A leucine on a helix of the target, a START-like domain-containing protein from Bacteroidota, lies surrounded by phenylalanines of the starting nanobody. The rest of the site includes tryptophans, glutamines and several acidic residues.

Target sequence: MSKQLYTLEYPVRCSPTILFEFLATSNGLGEWFAENVDERNGRFYFGWNGSHEEAEVVDQEEERFIRFHWAGAPKNEYFEFRIDKSEITNQTILVITDFAEKRDIKDQSQLWDYQVKELFHRLGN

Starting nanobody: QLQLVESGGGLVQAGGSMRLSCAASRNIIKDNMGWHRQAPGKQRELVAKIPFSELEWADSVKGRFTISRDNTKNTVYLQMNSLKVEDTAVYYCAALLFFPERYYWGQGTQVTVSS

A model of the two together, with the target as the first chain:
Amino acid sequence: MSKQLYTLEYPVRCSPTILFEFLATSNGLGEWFAENVDERNGRFYFGWNGSHEEAEVVDQEEERFIRFHWAGAPKNEYFEFRIDKSEITNQTILVITDFAEKRDIKDQSQLWDYQVKELFHRLGN
Amino acid sequence: QLQLVESGGGLVQAGGSMRLSCAASRNIIKDNMGWHRQAPGKQRELVAKIPFSELEWADSVKGRFTISRDNTKNTVYLQMNSLKVEDTAVYYCAALLFFPERYYWGQGTQVTVSS
Repeated sequence: MSKQLYTLEYPVRCSPTILFEFLATSNGLGEWFAENVDERNGRFYFGWNGSHEEAEVVDQEEERFIRFHWAGAPKNEYFEFRIDKSEITNQTILVITDFAEKRDIKDQSQLWDYQVKELFHRLGN
Repeated sequence: QLQLVESGGGLVQAGGSMRLSCAASRNIIKDNMGWHRQAPGKQRELVAKIPFSELEWADSVKGRFTISRDNTKNTVYLQMNSLKVEDTAVYYCAALLFFPERYYWGQGTQVTVSS
């Protein structure tokens, strides 16, 4: 019934400034996350296959993270893109936090892997 | 909104084969697709799934069934072989969308296996 929080990490060769633009702007997200993205009045509209899904930004810090809440989802659920650094390698890390049913987390993670692969291609990685 | 419509069900003799189809109202190239079934008095159970990364076919959890997809026709198939009376159930096509996570279900097609 309730979805569970899960987190994925992806090392990336990119400055936090450039990465954040791809994570937190309609133009940037439209390069990899959705087929088209529009933003108005604090809401993002993500287009896939002729349909749109709406999310609001519930928190963000420039070059650090952006957190979204899907319209109509339970208040405790969100998805988040966060930019961290490895303490060992000093490499930039994209951290994705999301919610899914436990039985679906593996499948959801595979789709995130696919989407992040597209992001890295756009970034020249 | 995604719409899924199953077809191909009906009456079949034990030991026979049947192919179910599921037509989607839009492309399904980035969706995980699956077939579930529900026999009378039982819970709905997964029969087969094919992840978005598989372009042609995958084996089912039941071993006698094969799921495949044709993304050019927005259609998913369930090939059922060596059917048994206990395979009698309503079969549902399902899509798992990921952003946000959401299931879409067809209305089902009856499969009846006679001895």

All structures and changes in binding described here come from computation, and none has been checked by measurement. Residues are numbered sequentially along each chain, without an antibody numbering scheme. Each step modifies the baseline, the best design so far.

## Step 1: F52L and P100L

Binder F52, in CDR2, rests against target Q110, L111 and Y114, while P100, in CDR3, lies against target E53 and W70. With leucine at both positions, the binder is predicted to underperform the baseline. No reliable complex emerges, so the cause is unresolved.

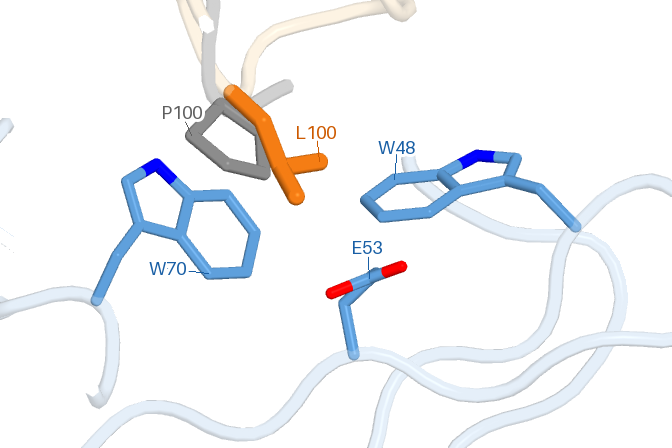
P100L is shown near target W48, E53 and W70, with the old side chain gray, the new one orange and target residues blue. Here and below, any dashes link polar atoms that lie close in one sampled model; the discussion ignores those that don't recur across predictions.

## Step 2: F98Q and P100K

In CDR3, F98 contacts target D107, Q108 and L111, and its backbone hydrogen-bonds to Q108. It becomes glutamine, and P100, beside target E53 and W70, becomes lysine. Predicted affinity is lower. The variant cannot be placed with confidence, though losing proline may loosen the loop.

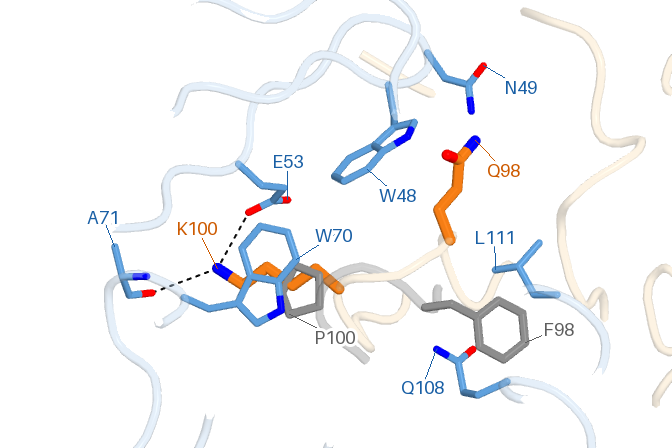
F98Q and P100K are shown with target W48, E53, W70, Q108 and L111.

## Step 3: F52E and F98S

Two binder rings touching target L111 give way to polar side chains. The interface is expected to become much weaker. There is no dependable structure to inspect, but a charge at position 52 plausibly suits the nonpolar surfaces of target L111 and Y114 poorly.

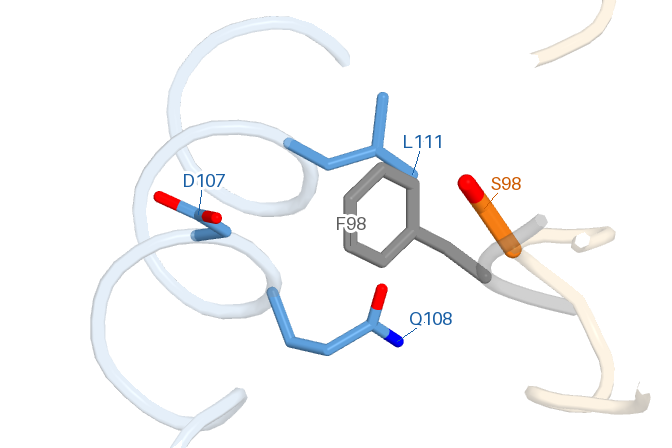
F98S appears beside target D107, Q108 and L111.

## Step 4: K30F and F98G

K30, in CDR1, hydrogen-bonds to target Q115 and becomes phenylalanine. F98 gives up the side chain that meets target D107, Q108 and L111. The computed effect on binding is favorable.

F30 now lies against target W48, and G98 keeps the backbone hydrogen bond to target Q108, which needs no side chain. The gain may come from the new aromatic contact, from glycine's conformational freedom, or from both. Both substitutions enter the baseline.

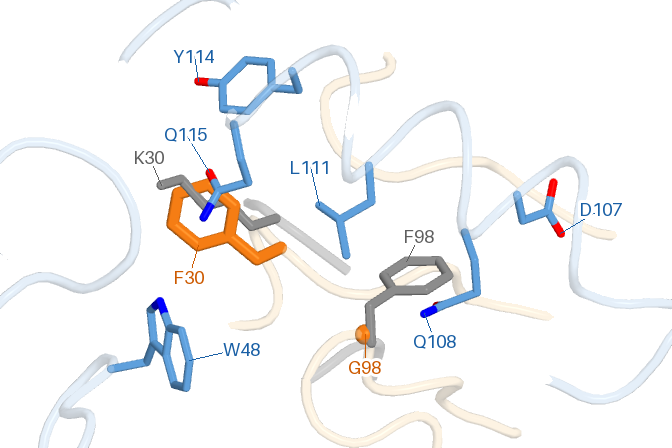
F98G and K30F are drawn with target W48, D107, Q108, L111, Y114 and Q115.

## Step 5: F52L and F99G

Binder F99, in CDR3, occupies a pocket formed by target F33, W48, W70, L111, W112 and Q115. Its side chain is removed, while F52, on the target helix, becomes leucine. The computed outcome is strongly negative for binding. No trustworthy pose results, but emptying such an aromatic pocket is a likely cost.

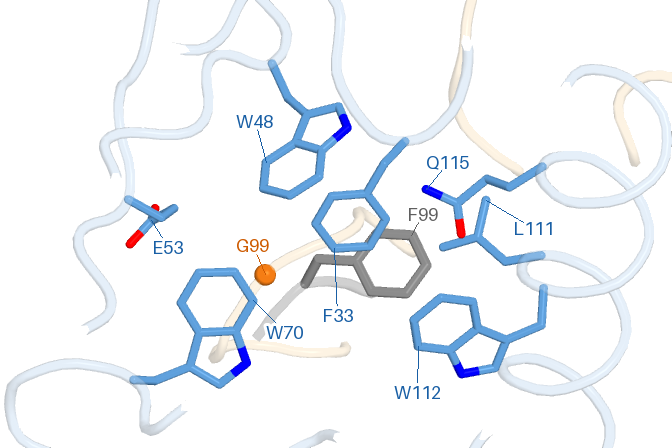
F99G is shown among target F33, W48, W70, L111 and W112.

## Step 6: N27T and R102K

N27, in CDR1, hydrogen-bonds to target N49, and R102, in CDR3, forms a salt bridge with target E53. Their replacement is predicted to be neutral for binding. T27 still touches N49 without the hydrogen bond, and K102 only grazes E53, suggesting that neither polar interaction contributes much. The baseline is unchanged.

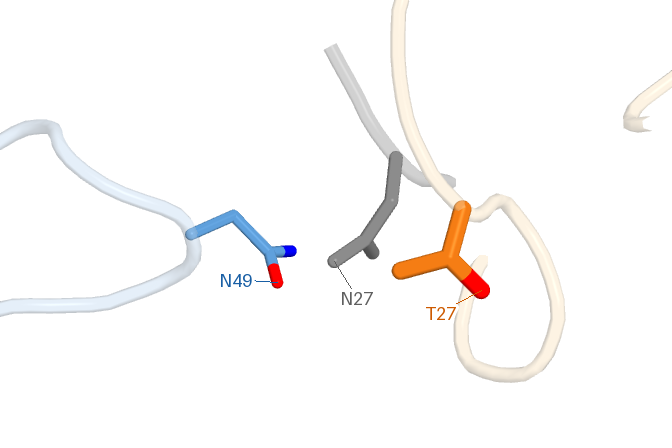
N27T appears beside target N49.

## Step 7: F52Q and F99Y

Binder F52, against target Q110, L111 and Y114, becomes glutamine, and F99 gains a hydroxyl in the aromatic pocket. This variant is predicted to bind far less well than the baseline. Its placement is uncertain. Burying a hydroxyl may be costly, but the lost ring at position 52 could equally be responsible.

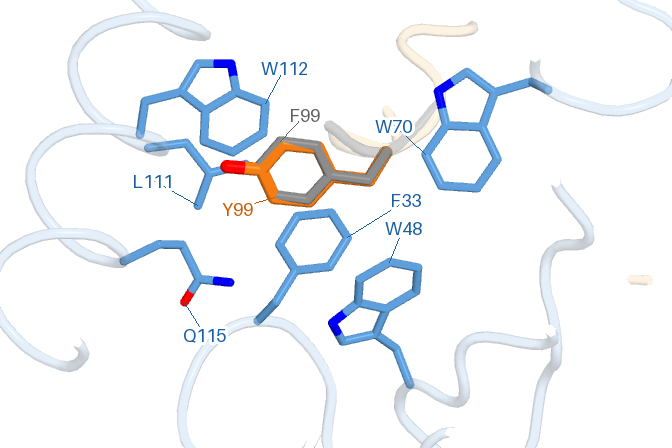
F99Y is drawn with target F33, W48, W70, L111, W112 and Q115.

## Step 8: E54D and E101T

E54, in CDR2, has no consistent target contact. Binder E101, in CDR3, forms a salt bridge with target K3 but also sits close to the negative charge of target D104. Modelled affinity is higher for the variant.

D54 hydrogen-bonds to target Y114. T101 loses the salt bridge, yet keeps a backbone hydrogen bond to K3 and contact with target Q108. Relief of charge repulsion, the new hydrogen bond, or both may explain the gain. Both substitutions are carried forward.

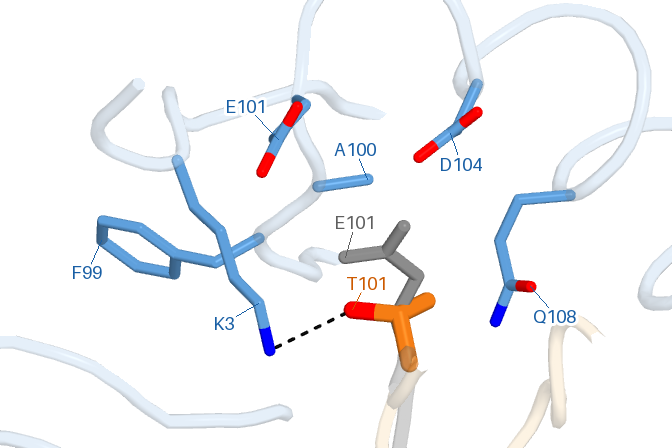
E101T is shown near target K3, A100, D104 and Q108.

## Step 9: F52I and Y103R

Binder F52, on target Q110, L111 and Y114, becomes isoleucine. Y103, a CDR3 residue hydrogen-bonded to target D104, becomes arginine. The interface is expected to weaken.

I52 no longer reaches Q110, and binder F30 and D54 lose their contacts with Y114. Binder R103 forms a salt bridge with D104 but approaches the target's own R103. Poorer packing along the helix and repulsion between the arginines are both plausible costs.

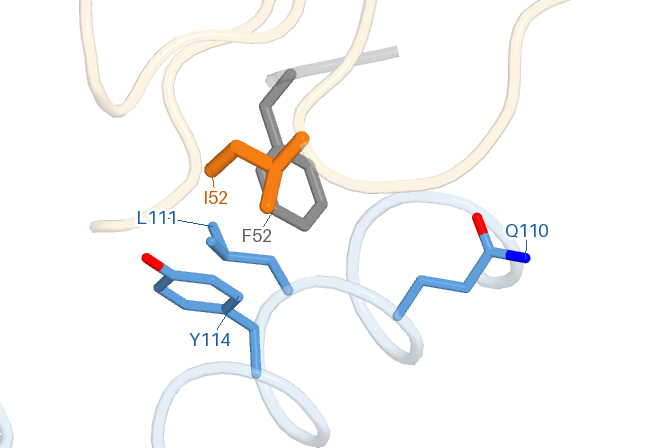
F52I appears against target Q110, L111 and Y114.

## Step 10: F52E and L96I

Glutamate replaces binder F52 on the target helix, and isoleucine replaces L96, a CDR3 residue touching target D104. The prediction for binding is strongly unfavorable. No convincing pose is found, as in step 3, which again suggests that the surface beneath F52 accommodates a carboxylate poorly.

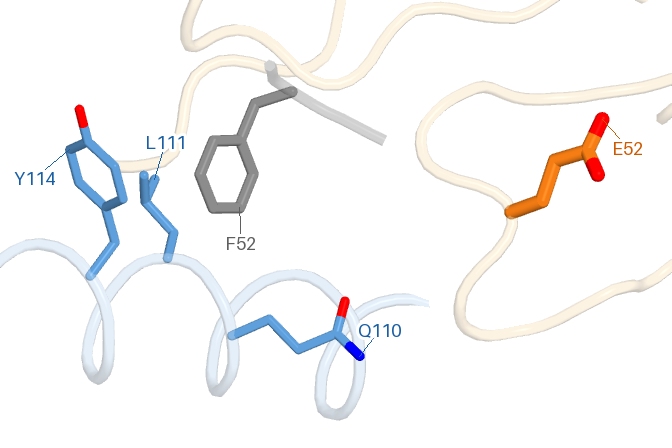
F52E is shown with target Q110, L111 and Y114, with the variant laid onto the earlier design's pose.

## Step 11: L96F and Y103R

Binder L96 and Y103 both contact target D104. Computed against the baseline, their replacement is negative for binding. F96 still touches D104, and binder R103 again pairs with it while lying near target R103. Binder D54 loses its hydrogen bond to target Y114, so the new side chains may disturb the fit at a distance.

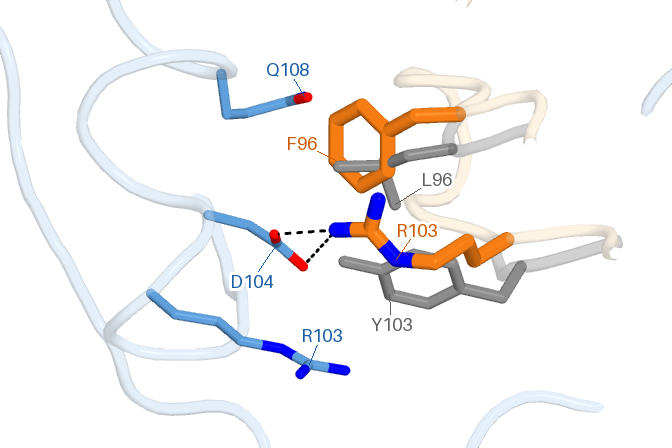
Y103R and L96F are drawn with target R103, D104 and Q108.

## Step 12: F52I and L96F

This pair alters binder F52, on target Q110, L111 and Y114, together with L96, beside target D104. It is predicted to hinder binding greatly. F96 spreads across target D104, D107, Q108 and L111, while I52 loses Q110 and binder D54 loses its bond to Y114. Broader contact at position 96 apparently does not amount to a better fit.

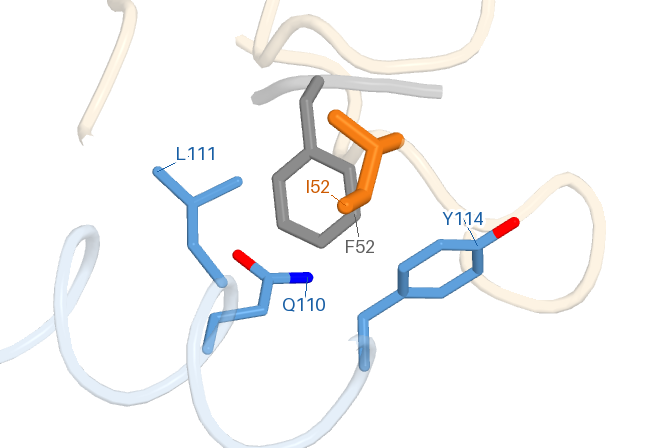
F52I is shown beside target Q110, L111 and Y114.

## Step 13: P51V and Y103R

P51, in CDR2, makes no lasting target contact, and binder Y103 hydrogen-bonds to target D104. Carrying valine and arginine at these positions, the binder is predicted to outperform the baseline.

V51 only brushes target Q110 and L111, but binder R103 now forms salt bridges with target D104 and D107, without the close approach to target R103. Binder D31 gains contact with L111, and binder K49 and E56 hydrogen-bond to Q110, although some packing is lost, including that of F30 on target Y114. Because Y103R also appears in steps 9 and 11, its value probably depends on context: replacing proline may let the binder settle differently. Both substitutions join the baseline.

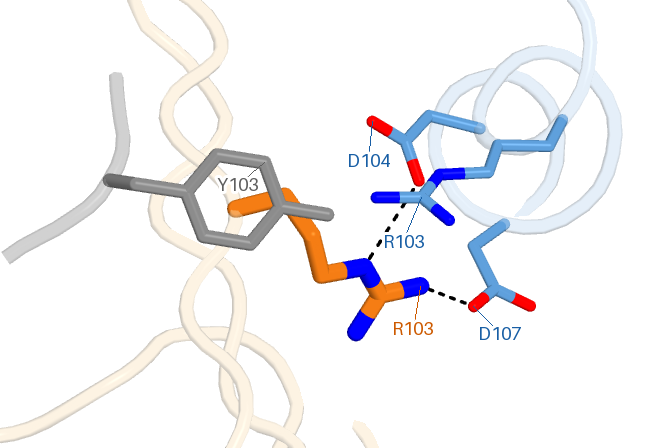
Y103R appears with target R103, D104 and D107.

## Step 14: V51T and T101N

Binder V51 lightly touches target Q110 and L111, and T101 hydrogen-bonds to target K3 and Q108. With both replaced, predicted affinity is much lower.

N101 adds hydrogen bonds to target D104 and the backbone of target E101. However, T51 has no stable contact, the recent gains at binder D31, K49 and E56 disappear, and the R103 residues of the two chains draw close again. Local hydrogen bonds seem unable to repay the wider disruption.

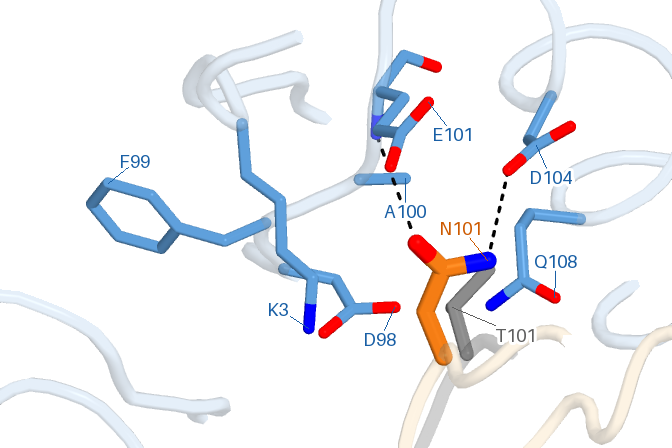
T101N is shown among target K3, A100, E101, D104 and Q108.

## Step 15: F52Y and R103Y

Binder F52, on target L111 and Y114, gains a hydroxyl, while binder R103, paired with target D104 and D107, reverts to tyrosine. The modelled interface becomes much weaker. Y52 hydrogen-bonds to target Q115 but leaves L111, and Y103 offers D104 a hydrogen bond in place of the salt bridges. Either exchange could account for the loss.

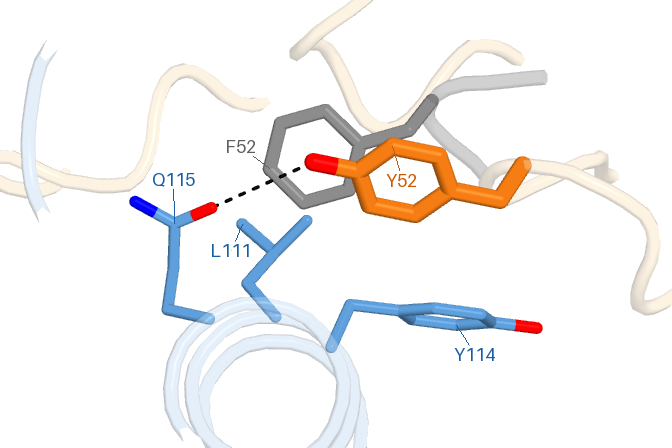
F52Y is drawn with target L111, Y114 and Q115.

## Step 16: I29D and P100V

I29, in CDR1, rests on target N49, and binder P100 on target E53 and W70. The computed verdict on replacing them is strongly unfavorable. D29 makes a backbone hydrogen bond to N49 and V100 retains proline's partners, but the binder shifts and loses its hydrogen bonds to target Q110. Proline may help set the loop's shape, although the new charge could also drive the shift.

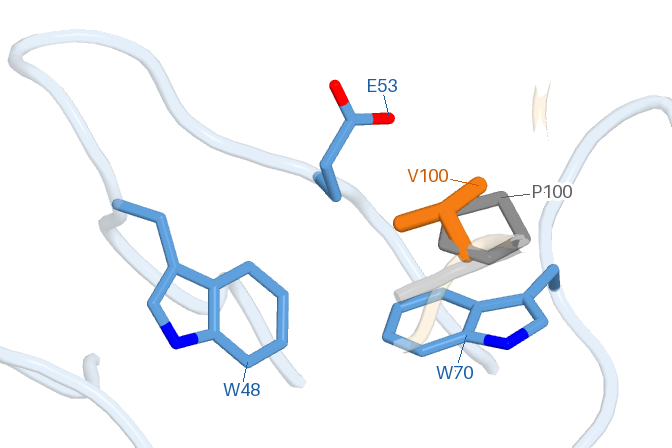
P100V appears near target W48, E53 and W70.

## Step 17: V51I and R103E

Binder V51, at the edge of target Q110 and L111, is enlarged, and binder R103, paired with target D104 and D107, has its charge reversed. The predicted result is sharply negative for binding.

I51 contacts L111, and E103 forms a salt bridge with target R103, but it also sits beside the like-charged D104. That repulsion, with the loss of the aspartate pairings and the hydrogen bonds to Q110, probably outweighs the new contacts.

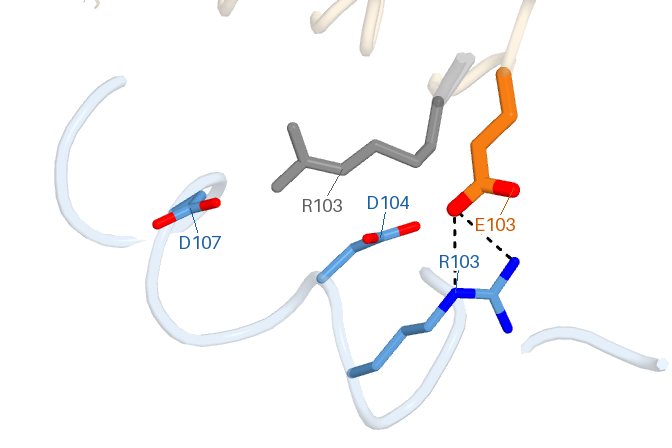
R103E is shown with target R103, D104 and D107.

## Step 18: F52L and P100V

Binder F52 meets target L111 and Y114, and P100 meets target E53 and W70. These nonpolar substitutions are expected to hinder binding severely. Both new residues keep those partners, and L52 even adds target Q110, so local contacts do not explain the result. Elsewhere, binder K49 and E56 lose their bonds to Q110, and E56 nears the like charge of target D107, which may contribute.

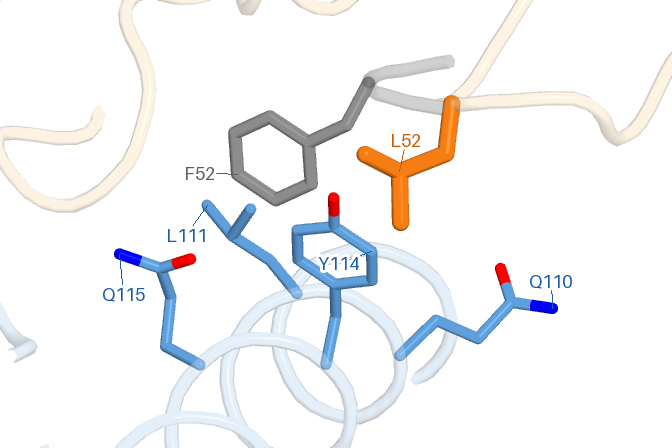
F52L is drawn beside target Q110, L111, Y114 and Q115.

## Step 19: K49L and E56N

In CDR2, K49 forms a salt bridge with target D107, and both K49 and E56 hydrogen-bond to target Q110. With both charges removed, the binder is predicted to fall far short of the baseline. No reliable structure is obtained, but leucine can make neither of lysine's polar interactions, a likely part of the loss.

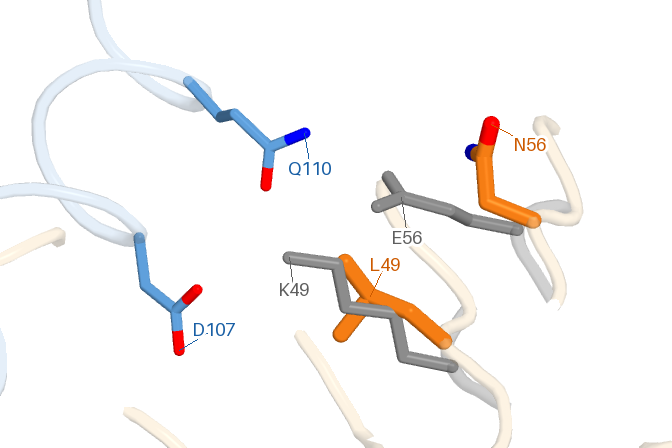
K49L and E56N are shown with target D107 and Q110, with the variant laid onto the earlier design's pose.

## The resulting design

The best design overall is that of step 13, carrying K30F, P51V, E54D, F98G, E101T and Y103R. It is predicted to bind far better than the starting nanobody, and its interface is modelled with confidence.

Final sequence: QLQLVESGGGLVQAGGSMRLSCAASRNIIFDNMGWHRQAPGKQRELVAKIVFSDLEWADSVKGRFTISRDNTKNTVYLQMNSLKVEDTAVYYCAALLGFPTRRYWGQGTQVTVSS

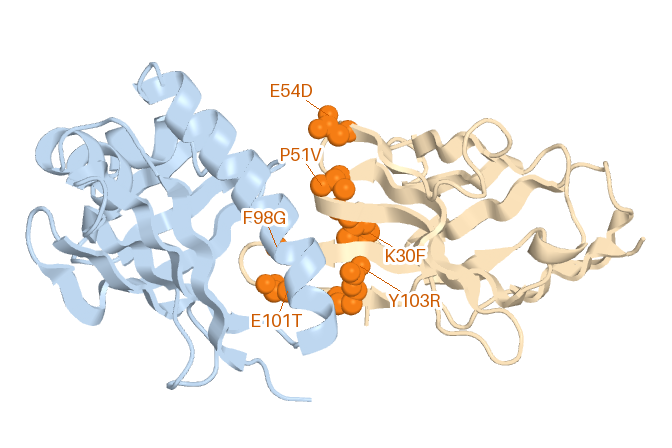
The whole final complex is shown with the target pale blue, the binder pale orange and the side chains that differ from the start as orange spheres.

## What the target asks of a binder

Because the substitutions come in pairs, preferences at single positions remain inferences. The predictions favor phenylalanine at binder position 99, in the tryptophan-rich pocket, and at position 52, against target L111 and Y114. Every variant that replaces either ring fares worse, even with tyrosine, as does every variant lacking binder P100. Position 98 can be as small as glycine, since its backbone supplies the bond to target Q108.

Around target D104 and D107, the predictions favor positive or neutral side chains: lysine at binder position 49, leucine at 96, threonine at 101, and arginine at 103 when accompanied by valine at 51. They also favor keeping the hydrogen bonds from binder K49 and E56 to target Q110. They disfavor acidic residues at binder positions 52, 101 and 103, a bulky ring at 96, and substitutions that add local contacts while giving up those along the target helix.